# Mutations at the interface of a nanobody designed against L-serine ammonia-lyase

The target was the beta subunit of the iron-sulfur-dependent L-serine ammonia-lyase from Eubacteriales, or possibly one domain of it.

Target sequence: MDVSIFSVLGPVMIGPSSSHTAGAARLSKAAARIAGGRIKKVSFGLHGSFAKTYKGHATDKALLAGVLGLDEQDENIIRSYELADKSGLKYEFYTTDLGDVHENSVKMDFLMQDGRTVSVTGSSVGGGEIEILEKRYDSLF

Starting nanobody, numbered sequentially rather than by an antibody scheme: DVQLVESGGGLVQPGGSLRLSCAASESIVPDNSMAWYRQGPGEQRELVAVIFVHGGTIYADSVKGRFTISRDNAKNMVYLLMSNLRPEDTAVYYCNRIRRGPWGQGTQVTVSS

The predicted pose of the binder on its target:
């Protein structure tokens, strides 16, 4: 029997995540905190190295996991799409050029359950560290 | 470390209701997905319900439609409203962030006919 979503979410020992994956998850979790509420949909605009490498480094799953409020552990990250789908979080990923910013940058556009919109742009700058570059509230993405 | 204090358990008859509460010593509830787990006699701890930061919820099939997980971010609290309780719901109930220790003491729920 394949591992069920509840088996993955239960108490289990898991290994450390990579610093690249951890940074992405920390960045999106910080962005979700800045959005400040219940999120209906998140749209990720991937820049530079994130856009070029996300599939090979699980960046898309890590970004989604952070918005879901998960630990940056690898086991939870590998199931982020399944968790988002089952919990009703809407999401999309696209590539974009954010201009003169760090290669590991992403724009995160949140549509909140109460109708507010919040946009957060940030970067994963190495060693799991993050920078928030811009915040916009109730903007047209 | 975060300290978790579960409360609200007790002895109820089948078909009864209880509301469990979870208090955390640090402000973790607003930033984290939270879950209720339970451990029955001689069993492993199992996931019962999850509430995600975005507000979505997931329930184990055995409790779906009977249990409701909720949170109060301002109070840093998580709740589990249990209704139509059955003897098989008898367990120690724990709250935590997903896949995190350490655990609190839990709160005993006993459903006895």
């Amino acid at each position: 029997m394949d591992v069920s979503i509840f088996s993955v979410l239960g108490p289990v020992m898991i290994g450390p995540s990579s610093s690249h994956t951890a940074g992405a998850a920390r960045l999106s979790k910080a962005a979700a905190r800045i959005a400040g509420g219940r999120i209906k949909k998140v749209s990720f605009g991937l820049h530079g190295s994130f856009a070029k490498t996300y599939k090979g480094h699980a960046t898309d799953k890590a970004l989604l996991a952070g918005v879901l409020g998960l630990d940056e552990q690898d086991e939870n990250i590998i199931r982020s799409y399944e968790l988002a789908d089952k919990s009703g979080l809407k999401y999309e990923f696209y590539t974009t050029d954010l201009g003169d910013v760090h290669e590991n940058s992403v724009k995160m556009d949140f549509l909140m359950q109460d109708g507010r919109t919040v946009s957060v742009t940030g970067s994963s700058v190495g060693g799991g560290e993050i920078e928030i570059l811009e915040k916009r509230y109730d903007s047209l993405f | 470390d975060v300290q978790l204090v579960e409360s609200g358990g007790g002895l109820v008859q089948p078909g009864g209701s209880l509301r469990l509460s979870c208090a955390a010593s640090e402000s973790i509830v607003p930033d984290n997905s939270m879950a209720w787990y339970r451990q029955g006699p001689g069993e492993q701890r199992e996931l019962v319900a999850v509430i995600f930061v975005h507000g979505g919820t997931i329930y184990a099939d055995s409790v779906k439609g009977r249990f409701t997980i909720s949170r109060d971010n301002a109070k840093n609290m998580v709740y589990l409203l249990m209704s139509n309780l059955r003897p098989e719901d008898t367990a120690v109930y724990y709250c935590n962030r997903i896949r995190r220790g350490p655990w609190g003491q839990g709160t005993q729920v006993t459903v006895s006919s």

All structures and effects on binding described here were computed, and none was measured.

(1) Val53→Lys, in the binder's CDR2, was predicted to be harmful. Valine had rested against target Leu68 and Gly69, whereas the mutant could not be placed reliably. A long, charged side chain probably suited this small nonpolar patch poorly.

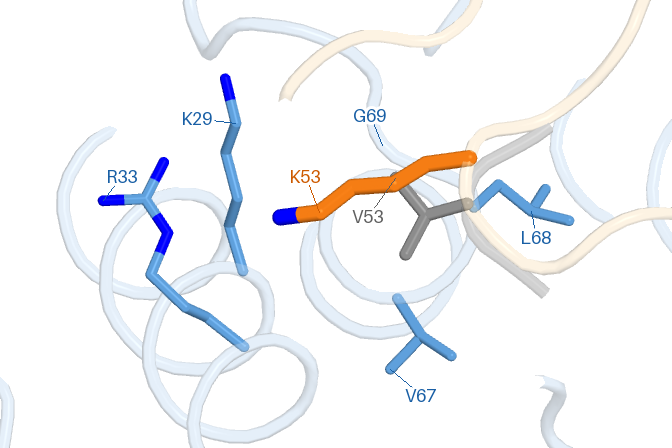
Val53→Lys near target Val67, Leu68 and Gly69, with the old side chain in gray, the new one in orange and target residues in blue. Here and below, any dashes link polar atoms that lie close in one sampled model; the description keeps to bonds found in a majority of the models.

(2) Ser33→Arg, in CDR1, was also predicted to be harmful. Serine had hydrogen-bonded to the backbone of target Leu68, and its main chain to that of Gly69. No dependable complex emerged with arginine, perhaps because this close approach left little room.

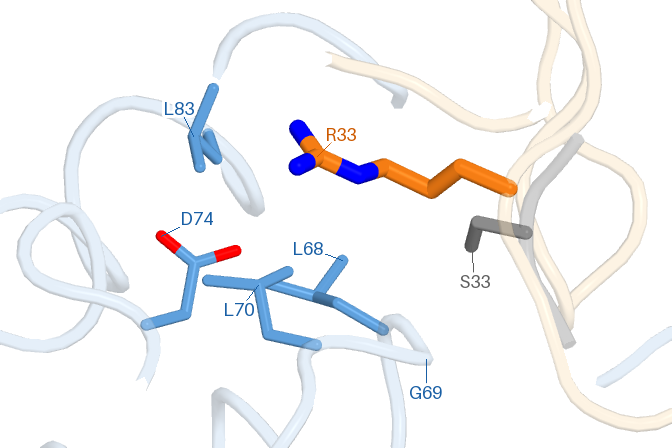
Ser33→Arg beside target Leu68, Gly69 and Leu70.

(3) For Phe52→Tyr, in CDR2, the prediction was a harmful effect. The phenyl ring had lain against target Leu68, Leu83 and Ser87. Burying an added hydroxyl beside two leucines may have been costly, although the mutant's placement was uncertain.

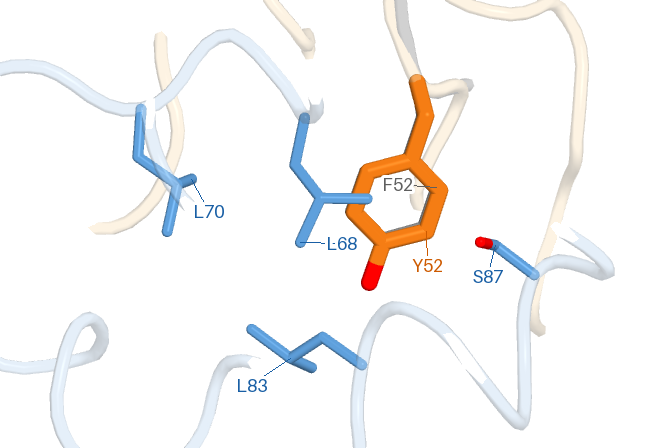
Phe52→Tyr with target Leu68, Leu83 and Ser87.

(4) Val50→Tyr + Phe52→Trp + Ile58→Leu was predicted to be very harmful. Binder Val50 had only grazed target Leu9, Phe52 had covered the leucine patch, and Ile58 had met target Phe6, Lys86 and Ser87. Two larger aromatics may have crowded the interface, but no clear binding mode remained and no single mutation could be blamed.

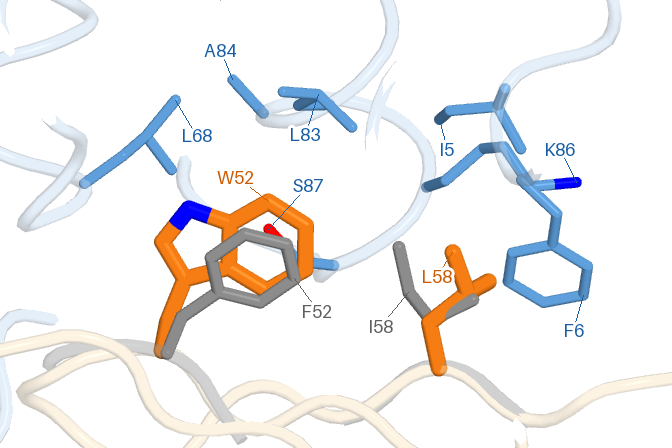
Phe52→Trp + Ile58→Leu, overlaid on the baseline pose, with target Phe6, Leu68, Leu83 and Ser87.

(5) Ile98→Leu, in CDR3, was predicted to be helpful, and this mutant became the baseline. Isoleucine had contacted target Leu9, while leucine lay against target Leu70. Moving the branch away from the backbone plausibly let an equally hydrophobic side chain fit this target loop better.

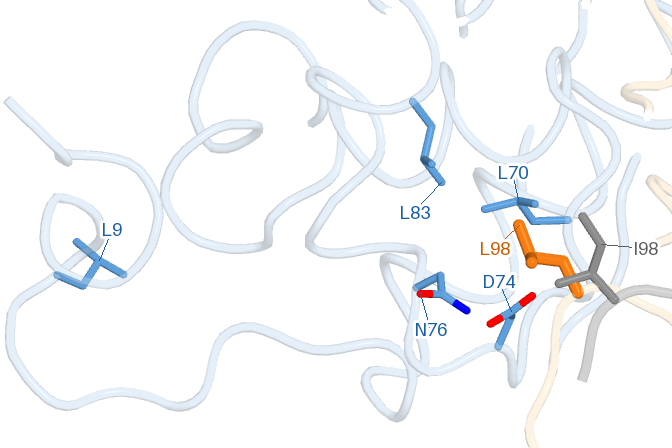
Ile98→Leu with target Leu9, Leu70 and Asn76.

(6) A strongly harmful effect was predicted for Ser33→Trp. Where serine had hydrogen-bonded to the target backbone at Leu68 and Gly69, the mutant found no convincing position. As with arginine, bulk was the likely obstacle.

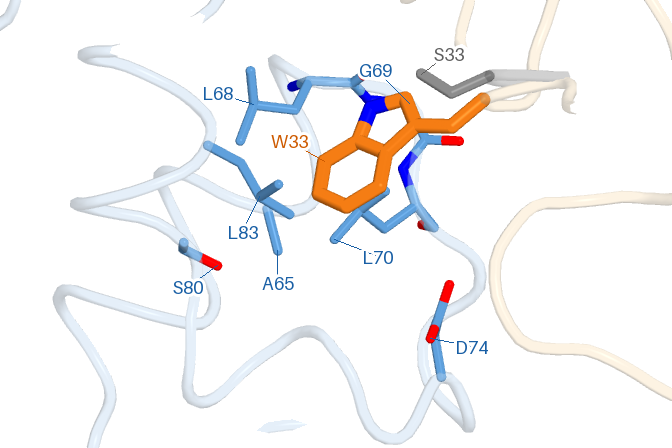
Ser33→Trp, overlaid on the baseline pose, near target Leu68, Gly69 and Leu70.

(7) Phe52→Trp + Leu98→Val + Arg100→Ser was predicted to be highly harmful. It altered two hydrophobic contacts, with target Leu68 and Leu83 and with Leu70, and removed the arginine that in this baseline formed a salt bridge with target Glu75. The resulting complex was ill-defined, and the three effects could not be separated.

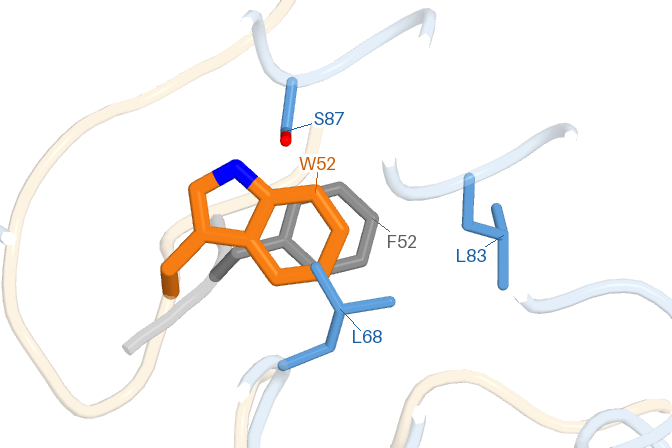
Phe52→Trp with target Leu68, Leu83 and Ser87.

(8) Ile58→Thr, in CDR2, was predicted to be very harmful. Isoleucine had leaned on target Lys86 and Ser87. Threonine is similarly branched but smaller and polar, so lost nonpolar surface may explain why the mutant lacked a settled pose.

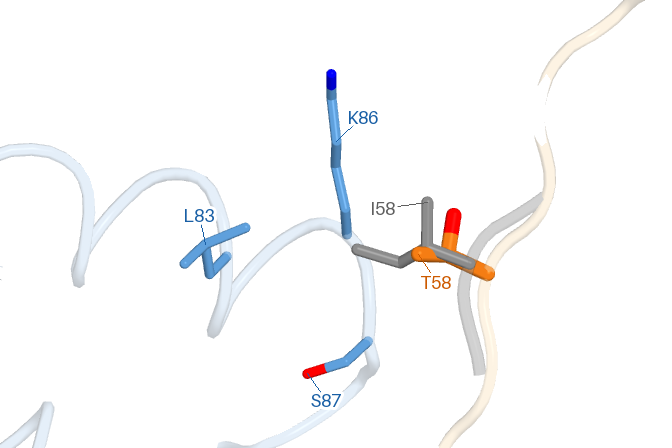
Ile58→Thr, overlaid on the baseline pose, with target Leu83, Lys86 and Ser87.

(9) At the same position, Ile58→Phe was likewise predicted to be very harmful. No trustworthy arrangement replaced the contact with target Lys86 and Ser87. Taken with the threonine mutant, this suggested that the helix surface required a suitable shape as well as hydrophobicity.

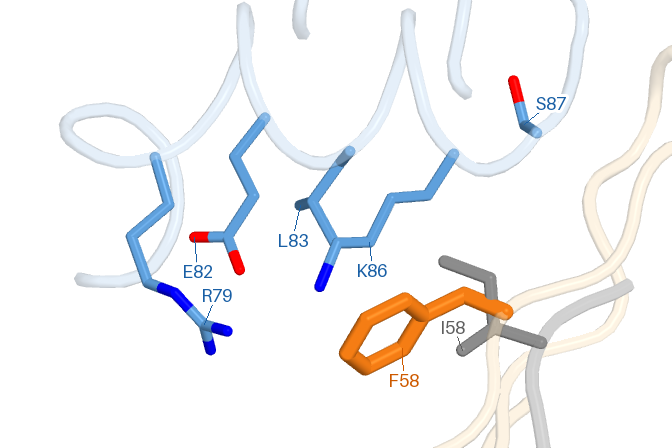
Ile58→Phe beside target Leu83, Lys86 and Ser87.

(10) Asp31→Gln + Asn32→Gln + Ser33→His was predicted to be severely harmful. These CDR1 residues had supplied, respectively, a salt bridge to target Arg33, a hydrogen bond to target Lys29 and the bonds to the target backbone. Lost charge or added bulk could have been responsible, but the mutant's geometry was too uncertain to tell.

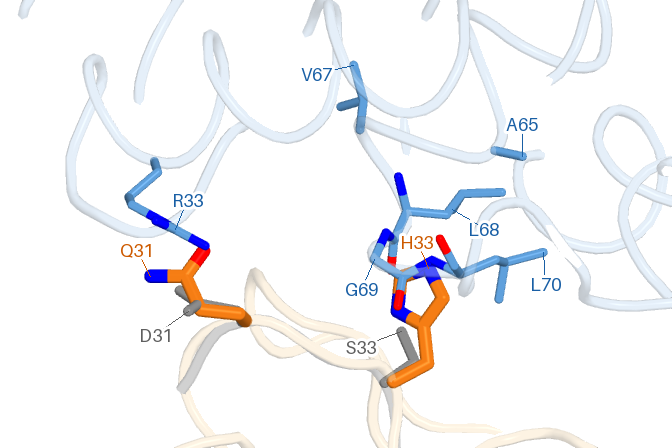
Asp31→Gln + Ser33→His, overlaid on the baseline pose, with target Arg33, Leu68 and Gly69.

(11) Val53→Ala + Leu98→Phe + Arg99→Ser was predicted to be helpful, and all three mutations were carried forward. Binder Ala53 exchanged valine's packing for a main-chain hydrogen bond with target Leu68, while Phe98 kept target Leu70 and also reached Asn76 and Leu83. Binder Ser99 gave up a salt bridge with target Asp71 for a hydrogen bond to Asn76, and binder Arg100 switched its salt bridge from target Glu75 to Asp71. Closer backbone approach and broader packing may both have contributed, though no mutation was tested alone.

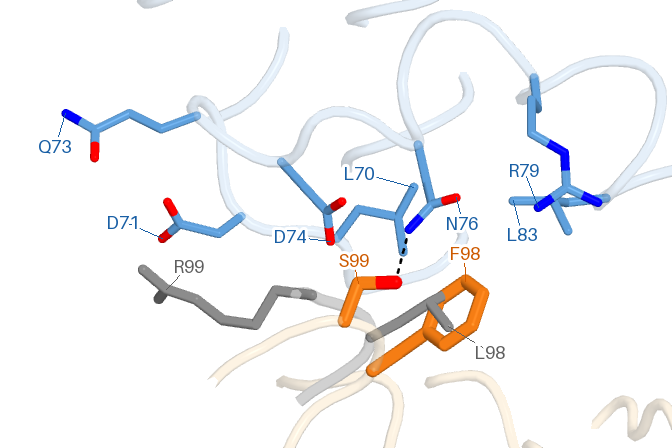
Leu98→Phe + Arg99→Ser with target Leu70, Asp71, Asn76 and Leu83.

(12) The prediction for Gly56→Phe, in CDR2, was strongly harmful. Glycine had only brushed target Ser87, so lost contacts did not explain the result, and the mutant had no reliable pose. The loop may have needed glycine's flexibility or small size.

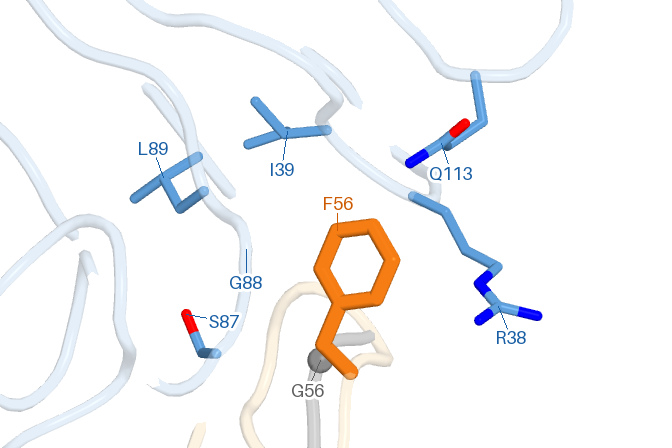
Gly56→Phe near target Arg38, Ser87 and Gly88.

(13) Ser33→Ala was predicted to be helpful and entered the baseline. Alanine kept the main-chain hydrogen bond with target Gly69 but lost serine's bond to Leu68, so the contacts alone did not account for the gain. A methyl group was possibly easier to bury here than a hydroxyl.

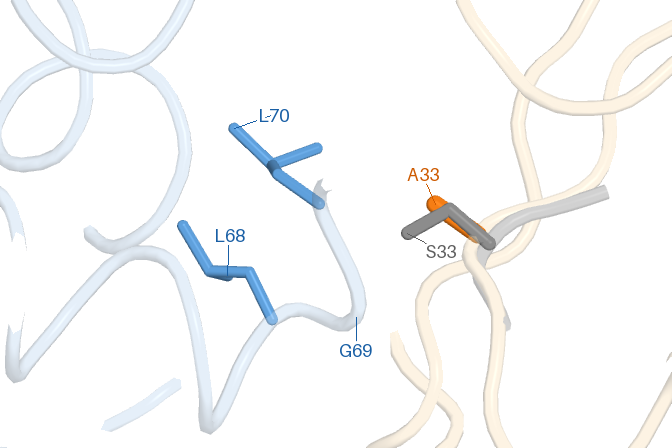
Ser33→Ala with target Leu68, Gly69 and Leu70.

(14) Ala33→Met was predicted to be very harmful. Methionine preserved the bond with target Gly69 and added packing against Gly69 and Leu70, but the nanobody shifted. Binder Asp31 gained contact with target Lys29, while binder Ile58 came away from target Leu83 and Ser87. The longer side chain apparently found room at the expense of CDR2.

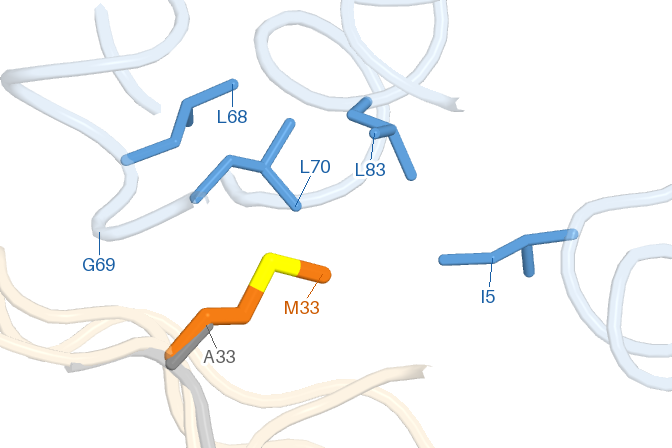
Ala33→Met with target Gly69, Leu70 and Leu83.

(15) Together, Ala53→Ile + Phe98→Asn + Ser99→Arg were predicted to be highly harmful. Binder Ile53 retained its main-chain bond and added contacts with target Val67, Leu68 and Gly69, but neighbouring His54 lost its backbone bond with target Ile39. In CDR3, the hold on target Leu70 and Asn76 gave way to marginal contacts with Asp74 and Glu75. Either loss could have outweighed the added packing.

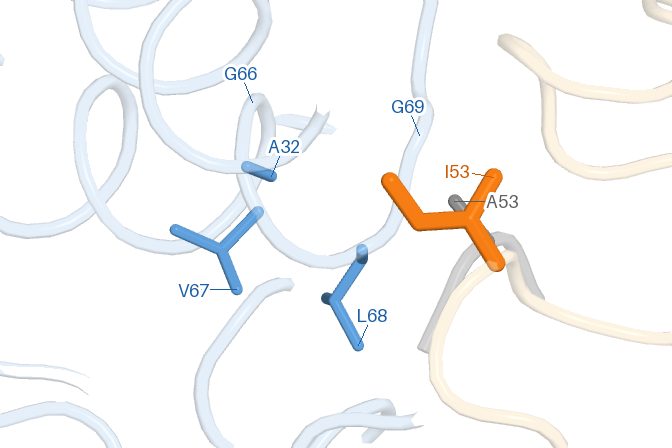
Ala53→Ile beside target Val67, Leu68 and Gly69.

(16) Ala33→Val + Thr57→Gln + Gly101→Ala was predicted to be harmful. Valine kept the backbone bond and pressed against target Gly69 and Leu70, while binder Ile58 lost target Leu83. Binder position 57 still only skimmed target Lys86 and Ser87, and position 101 made no consistent contact before or after. The resemblance to the methionine mutant pointed to crowding at binder position 33, without isolating it.

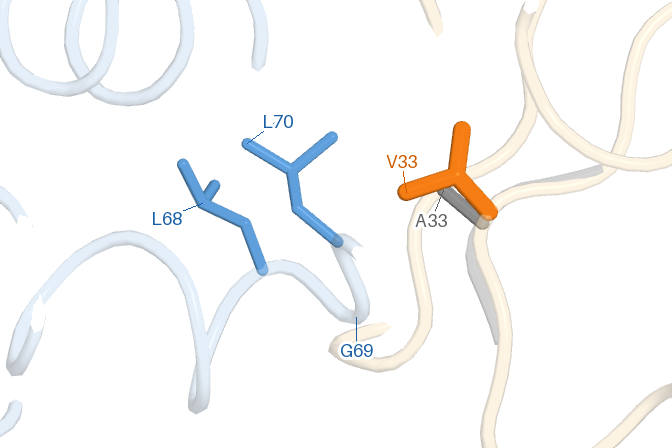
Ala33→Val with target Leu68, Gly69 and Leu70.

The best design was mutant 13, which carried Ser33→Ala + Val53→Ala + Ile98→Phe + Arg99→Ser. It was predicted to be far better than the starting nanobody, and its interface was modelled with confidence.

Final sequence: DVQLVESGGGLVQPGGSLRLSCAASESIVPDNAMAWYRQGPGEQRELVAVIFAHGGTIYADSVKGRFTISRDNAKNMVYLLMSNLRPEDTAVYYCNRFSRGPWGQGTQVTVSS

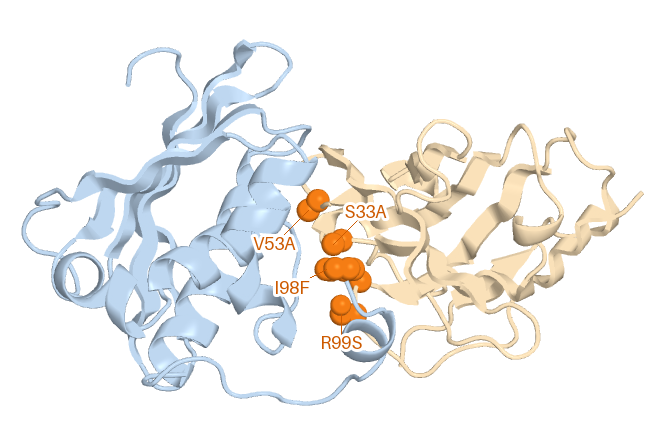
The final complex, with the target in pale blue, the binder in pale orange and side chains that differ from the start as orange spheres.

Overall, the predictions favored small side chains where the binder's backbone met the target's, with alanines at binder positions 33 and 53 bonding to target Gly69 and Leu68. Around them they favored hydrophobic groups of particular shape: binder Phe52 against target Leu68 and Leu83, Ile58 along the target helix at Leu83, Lys86 and Ser87, and Phe98 over target Leu70 and Asn76. Support for Ala53, Phe98 and Ser99 came only from combined mutations.

The favored polar contacts paired binder Asp31 with target Arg33, Asn32 with target Lys29, Ser99 with target Asn76, and Arg100 with target Asp71. Binder His54 hydrogen-bonded to target Ile39 and Ser87, and the Gly55 backbone to target Arg38. On the binder, the predictions disfavored bulk at position 33, tyrosine at 52, lysine at 53, phenylalanine at 56, and either threonine or phenylalanine at 58. Extra local packing brought no predicted gain when it came with lost contacts elsewhere in CDR2.